User: Which surface of the target does this minibinder cover? The target is an ester cyclase from Bacteroidota.

Target sequence: MSTAQNKNLLLQYNKEVIEKGDMEFFQQIATVDFINHSAPEGMSNGIDGVIYFFANVIHTALTDITVHVLDMVAEENKVATRKEINGIHTGSLFGIPATGKKITITVIDIFTVLDGKLKEHWGENNFASVIQSLQ

Starting binder, 80 residues: SIEEVREELRKMTPRERMRYLFEIAEQIVNGEPAPVSKEELLELLEEFAGDNSLFYTILAIAVESGNKEGLRAIREVFGL

The predicted pose of the binder on its target:
Amino acid sequence: MSTAQNKNLLLQYNKEVIEKGDMEFFQQIATVDFINHSAPEGMSNGIDGVIYFFANVIHTALTDITVHVLDMVAEENKVATRKEINGIHTGSLFGIPATGKKITITVIDIFTVLDGKLKEHWGENNFASVIQSLQ
Amino acid sequence: SIEEVREELRKMTPRERMRYLFEIAEQIVNGEPAPVSKEELLELLEEFAGDNSLFYTILAIAVESGNKEGLRAIREVFGL
């Protein structure tokens, strides 16, 4: 796969999985042995962890979800992205009732791509700080 | 005492600490006897936050506010 094709895969991931919550699409574009190396202790680090996070945590708590890609670089089988995940806090988030506030989660992550599918992930984000700010 | 709980926590794996501290949080929020006070638990949560900043942040929020729905969400997300 070219670096351009790898970048396009990540743009599709950001739009279809993160913004739209299309978990069937995520299952199609990820390897069966996909691993999130940055999954917090106690959370699944596989496909089901990603599905749970976006379908059961993010999309139940936020609406009008958009992803704003600020930087994306690719070399060999890796794609690094700096992005913002935006939404409006309209549902319960870890028991915090809807505030109506605009939320921005900042993310820097790296994916590896194998045979046109997402294989591995490392990431850092400010989600904990964002939740704390809703107090 | 908080020192006895702290010593036990130091002997645990990160997963064991999360489970033990979560159990104490449930006791406090439910108004049951607990080995430490609410304030002492919050101190321990800050001390061990390096294990998992998301877990410890949202647990501290739930404990501070007495939010039982928050505890249920944490239990589900982290498999406790």

Model: It covers a largely hydrophobic patch formed by the target's M43, Y52, F94, F127, A128 and I131, bordered by loop residues E41, S92 and G95. The binder's fourth and fifth helices lie across it, while its second helix reaches E41. All structures and binding effects discussed here are computed, not measured.

User: The binder's I61 rests against the target's I131, Q132 and Q135, and its E76 grazes Y52. What does I61Y/E76F do?

Model: It is predicted to weaken binding greatly. F76 meets Y52, but Y61 trades I131 and Q132 for I96, and the binder's L54 and T57 lose the target's A128. The bulky tyrosine may pry the fourth helix away.

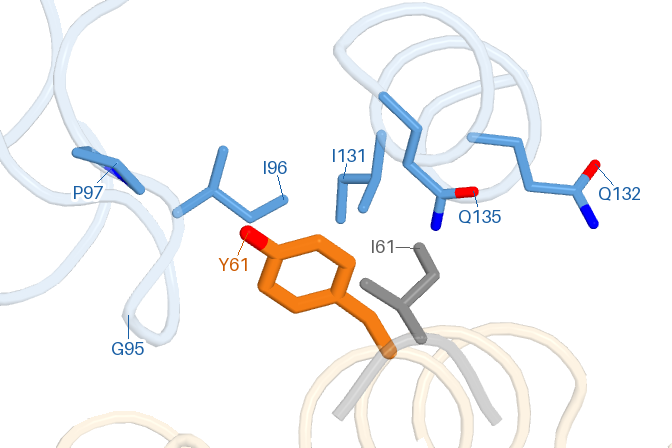
I61Y among the target's I96, I131, Q132 and Q135, with the old side chain gray, the new one orange and target residues blue. These views use one predicted model apiece and draw its polar contacts as dashes; the text follows the consensus of the predictions, so the two can differ.

User: What about I58W/A73I? Both original residues touch the target's F94, and I58 also meets I131.

Model: This mutant ranks far lower than the start, with no reliable bound structure. Enlarging both residues probably crowds F94.

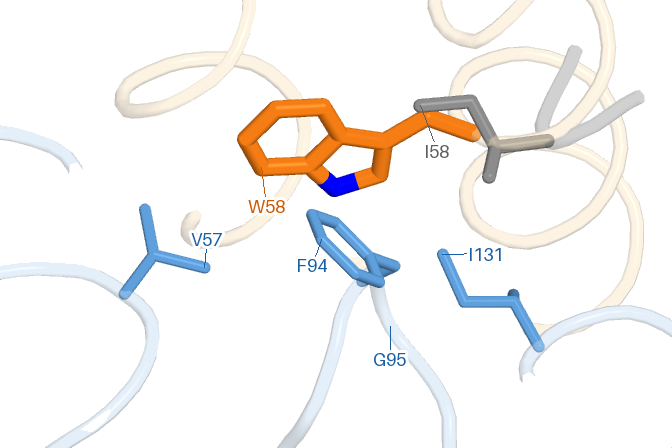
I58W beside the target's F94 and I131.

User: The binder's V77 contacts the target's M43, Y52 and F94, and F78 leans on M43. How does V77K/F78Y fare?

Model: Predicted binding is much weaker, and the binder's placement becomes uncertain. Burying lysine's charge among hydrophobic side chains is a likely cost, though the tyrosine could contribute.

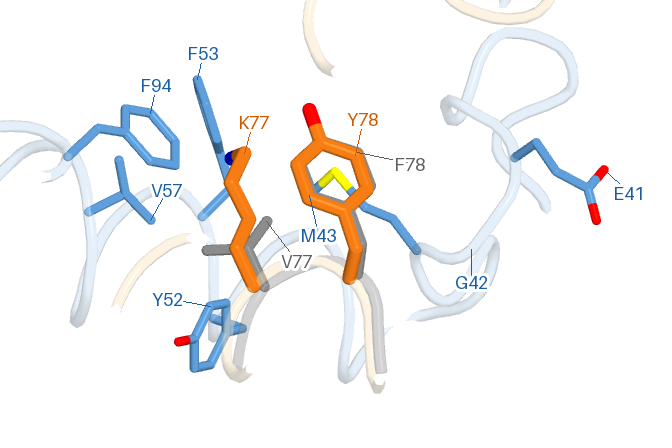
V77K/F78Y laid onto the earlier pose, near the target's M43, Y52 and F94.

User: And R15S/N67L? R15 lies against the target's E41, while N67 hydrogen-bonds to the backbone of G95.

Model: It ranks far lower. S15 gains a hydrogen bond to E41, but L67 only brushes G95. Losing a positive charge near the glutamate, or adding leucine beside polar backbone, may outweigh that bond.

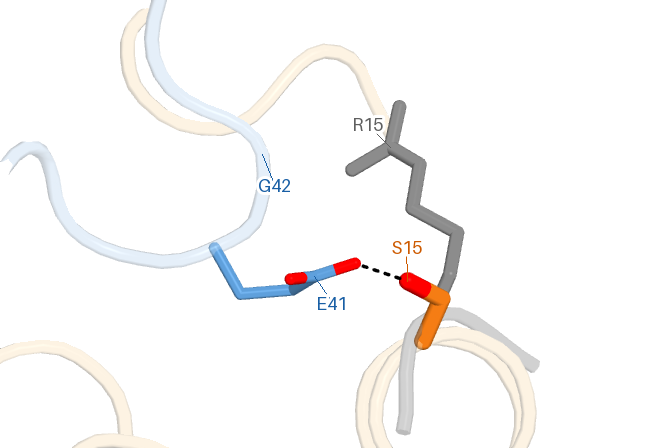
R15S next to the target's E41 and G42.

User: What happens with R15E/I58T, changing the arginine by E41 and the isoleucine against F94 and I131?

Model: The pair is predicted to weaken binding sharply, leaving no dependable pose. Glutamate could repel E41, and threonine brings a hydroxyl into an oily site.

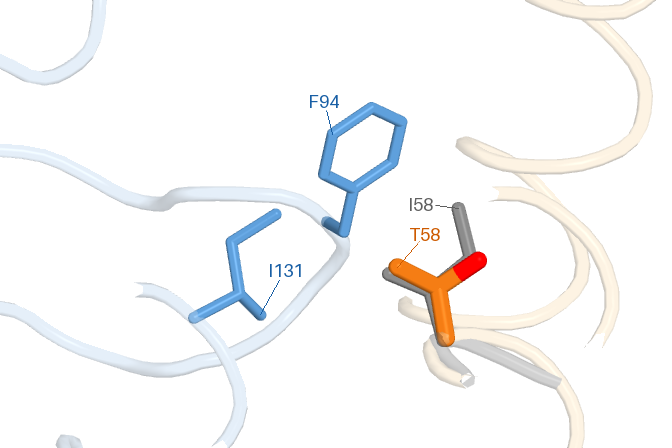
I58T laid onto the earlier pose, with the target's F94 and I131.

User: The binder's E69 hydrogen-bonds to the target's S92 and touches G95, and its G79 skims G42. What about E69R/G79H?

Model: It ranks far below the start, and where it sits is unclear. Arginine may be unable to replace the carboxylate's bond to S92, or histidine may not fit where glycine does.

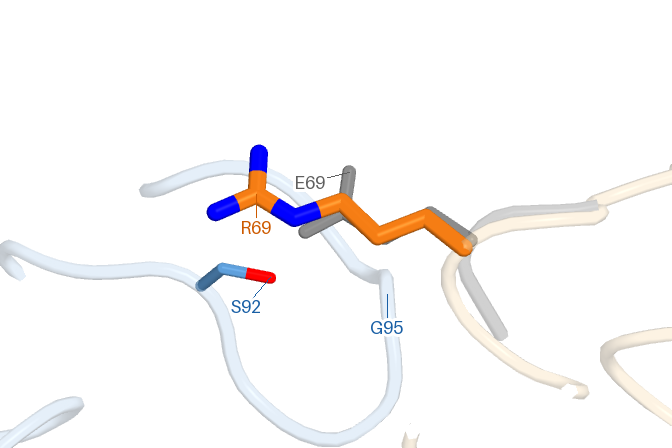
E69R near the target's S92 and G95.

User: How about I58Y/I61T, replacing both isoleucines that touch the target's I131?

Model: Binding is predicted to weaken severely, with no trustworthy complex. Tyrosine may be too large beside F94, while threonine offers less hydrophobic surface.

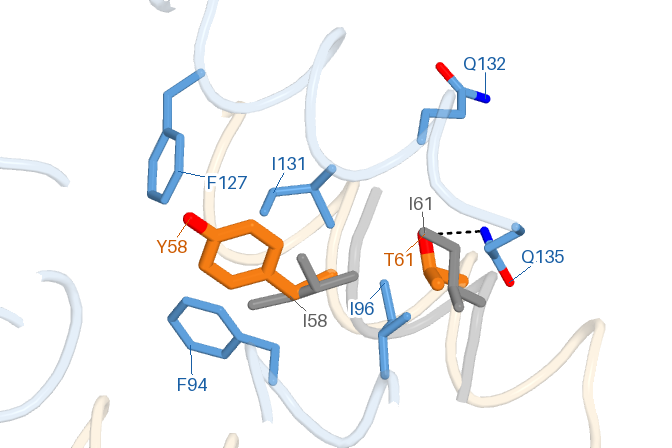
I61T/I58Y with the target's F94, I96, I131 and Q135.

User: M18 rests on the target's E41, and V77 on M43, Y52 and F94. What does M18Q/V77F do?

Model: It is predicted to strengthen binding and becomes the current lead. Q18 hydrogen-bonds to E41's backbone, and F77 keeps valine's partners while reaching the target's F53 and V57. The binder's E76 gains a hydrogen bond to Y52, though F78 loses M43. A polar partner for the loop and a better-filled hydrophobic pocket could both help.

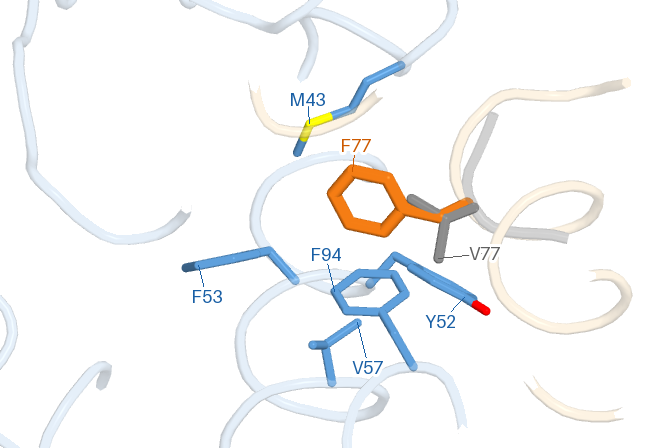
V77F amid the target's M43, Y52, F53, V57 and F94.

User: On that lead, what about R15N/G79A? R15 still touches the target's E41, and G79 just reaches G42.

Model: It ranks lower. The new residues keep the same neighbours, so contacts don't explain the drop. The missing positive charge is one possibility.

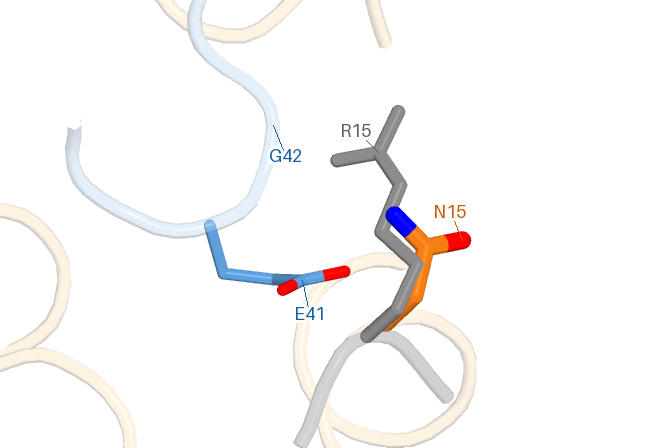
R15N beside the target's E41 and G42.

User: The binder's L54 sits on the target's F127 and A128, and T57 on A128 and Q132. How does L54M/T57M compare?

Model: Predicted binding weakens markedly, although those contacts persist and M54 adds F94. The cause is unclear, but long, flexible methionines may fit less snugly.

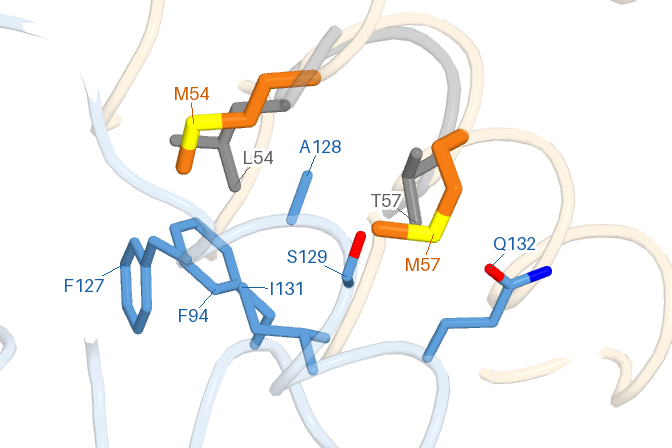
L54M/T57M facing the target's F94, F127, A128 and Q132.

User: And I58V/E76D? I58 touches the target's F94 and I131, and E76 now hydrogen-bonds to Y52.

Model: This mutant ranks higher and takes over as the current lead. V58 keeps both hydrophobic partners, while D76 loses the bond and scarcely reaches Y52. Contacts show no obvious gain; perhaps shorter side chains let the helices settle more comfortably.

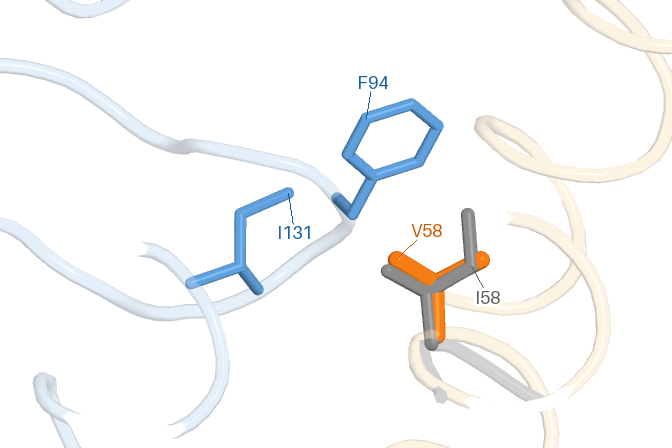
I58V against the target's F94 and I131.

User: The binder's I2 has no lasting target contact, while F77 fills the pocket around Y52. What does I2K/F77A do?

Model: It is predicted to weaken binding substantially. A77 retains only Y52 and F94. The binder's F78 picks up G42 and M43, and I61 picks up I131, but these apparently cannot offset an underfilled pocket.

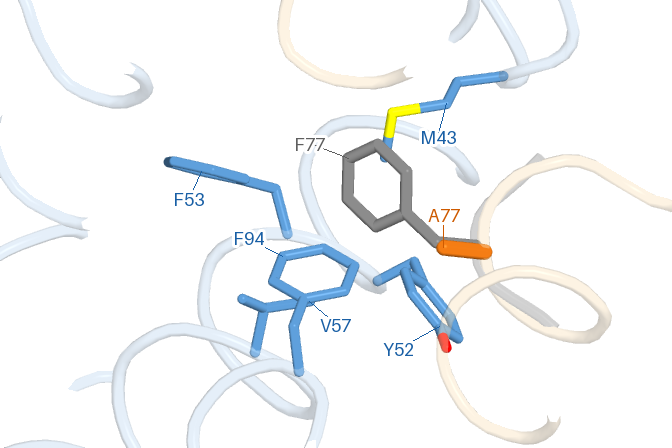
F77A among the target's M43, Y52, F53, V57 and F94.

User: What about E23S/F77A, pairing that pocket mutation with another binder residue lacking steady target contact?

Model: It ranks far lower too, this time without a credible pose. Two different partners giving large losses point to F77A as the likely cause.

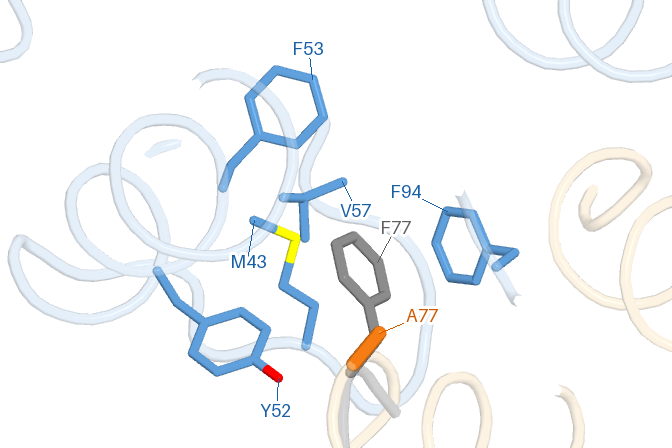
F77A laid onto the earlier pose, near the target's M43, Y52 and F94.

User: Q18 bonds to the backbone of the target's E41, and V58 meets F94 and I131. How does Q18D/V58L fare?

Model: It ranks below the current lead. D18 loses E41, plausibly because aspartate is shorter, negative and cannot donate that hydrogen bond. L58 keeps valine's partners, while the binder's I61 loses I96 and F78 gains P40, suggesting a shift in fit.

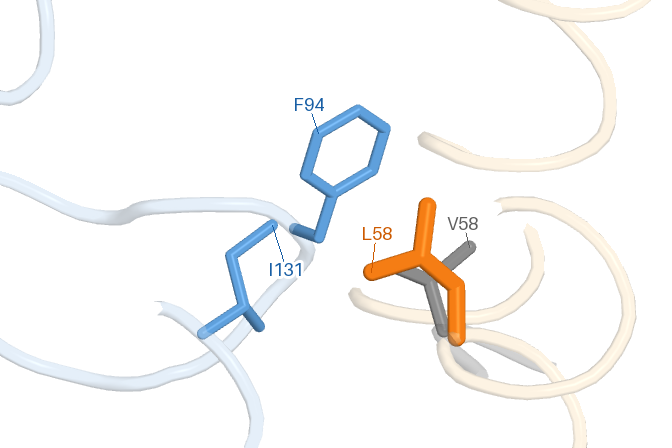
V58L beside the target's F94 and I131.

User: The binder's S53 grazes the target's A128, and N67 bonds to G95. What happens with S53P/N67S?

Model: The ranking is about unchanged, so the lead stays. P53 still grazes A128, and S67 gives up the G95 bond. Elsewhere, the binder's N52 bonds to E41's backbone and F78 meets P40. The G95 bond seems dispensable, or is compensated.

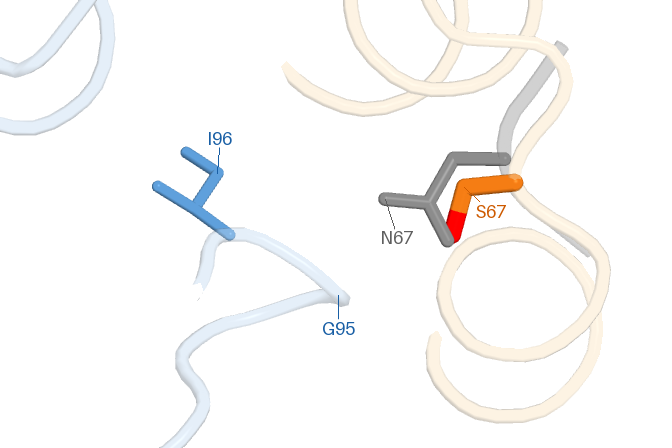
N67S near the target's G95 and I96.

User: And N67S/F77L, changing the G95 partner along with the ring in the Y52 pocket?

Model: Predicted binding holds roughly level, and neither mutation is kept. S67 again only skims G95. L77 touches M43, Y52 and F94 but misses F53 and V57, while the binder's F78 gains G42 and M43. Hydrophobic bulk may matter more here than an aromatic ring.

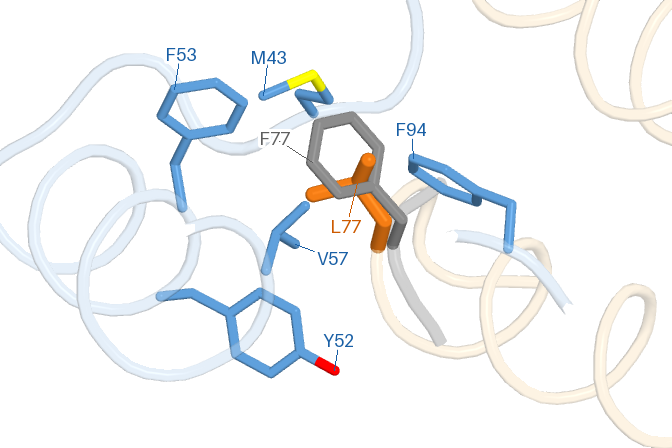
F77L with the target's M43, Y52, F53, V57 and F94.

User: What about L54H/T57I? L54 covers the target's F127 and A128, and T57 meets A128 and Q132.

Model: It ranks far lower. Those contacts remain, H54 adds a hydrogen bond to the target's N125, and the binder's I61 gains I131 and Q132. The contacts don't account for the loss, though burying a polar histidine or enlarging residue 57 could be costly.

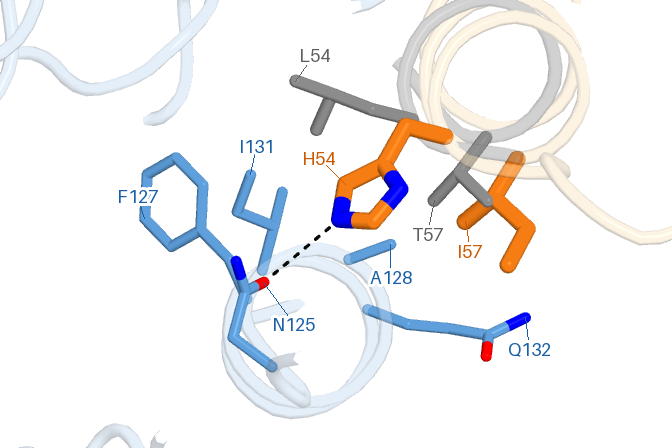
L54H/T57I near the target's N125, F127, A128 and Q132.

User: Which design comes out best, and what does this target want?

Model: The best carries M18Q/I58V/E76D/V77F. It ranks far higher than the start, and its interface is predicted with confidence.

Final sequence: SIEEVREELRKMTPRERQRYLFEIAEQIVNGEPAPVSKEELLELLEEFAGDNSLFYTVLAIAVESGNKEGLRAIRDFFGL

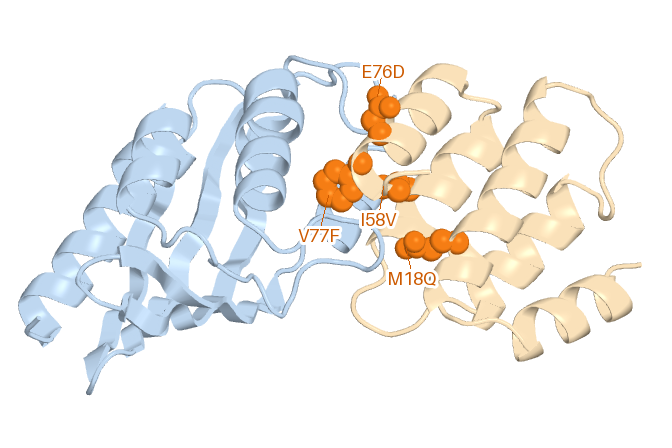
The whole final complex, target pale blue and binder pale orange, with side chains that differ from the start as orange spheres.

The predictions favor a sizeable hydrophobic residue, phenylalanine or leucine, at binder position 77, facing the target's M43, Y52 and F94. Nearby they favor compact side chains: V58 against F94 and I131, and A73 against F94. L54, T57 and I61 complete the cover from F127 and A128 to Q135 and I96.

At the rim they favor polar partners: R15 and Q18 by the target's E41, E69 for S92, and asparagine or serine at 67 by G95.

They disfavor alanine or lysine at 77, aromatics at 58 or 61, larger replacements at 54 and 57 together, and acidic residues facing E41. Because mutations come in pairs, these individual preferences remain inferences, and added contacts alone do not ensure stronger predicted binding.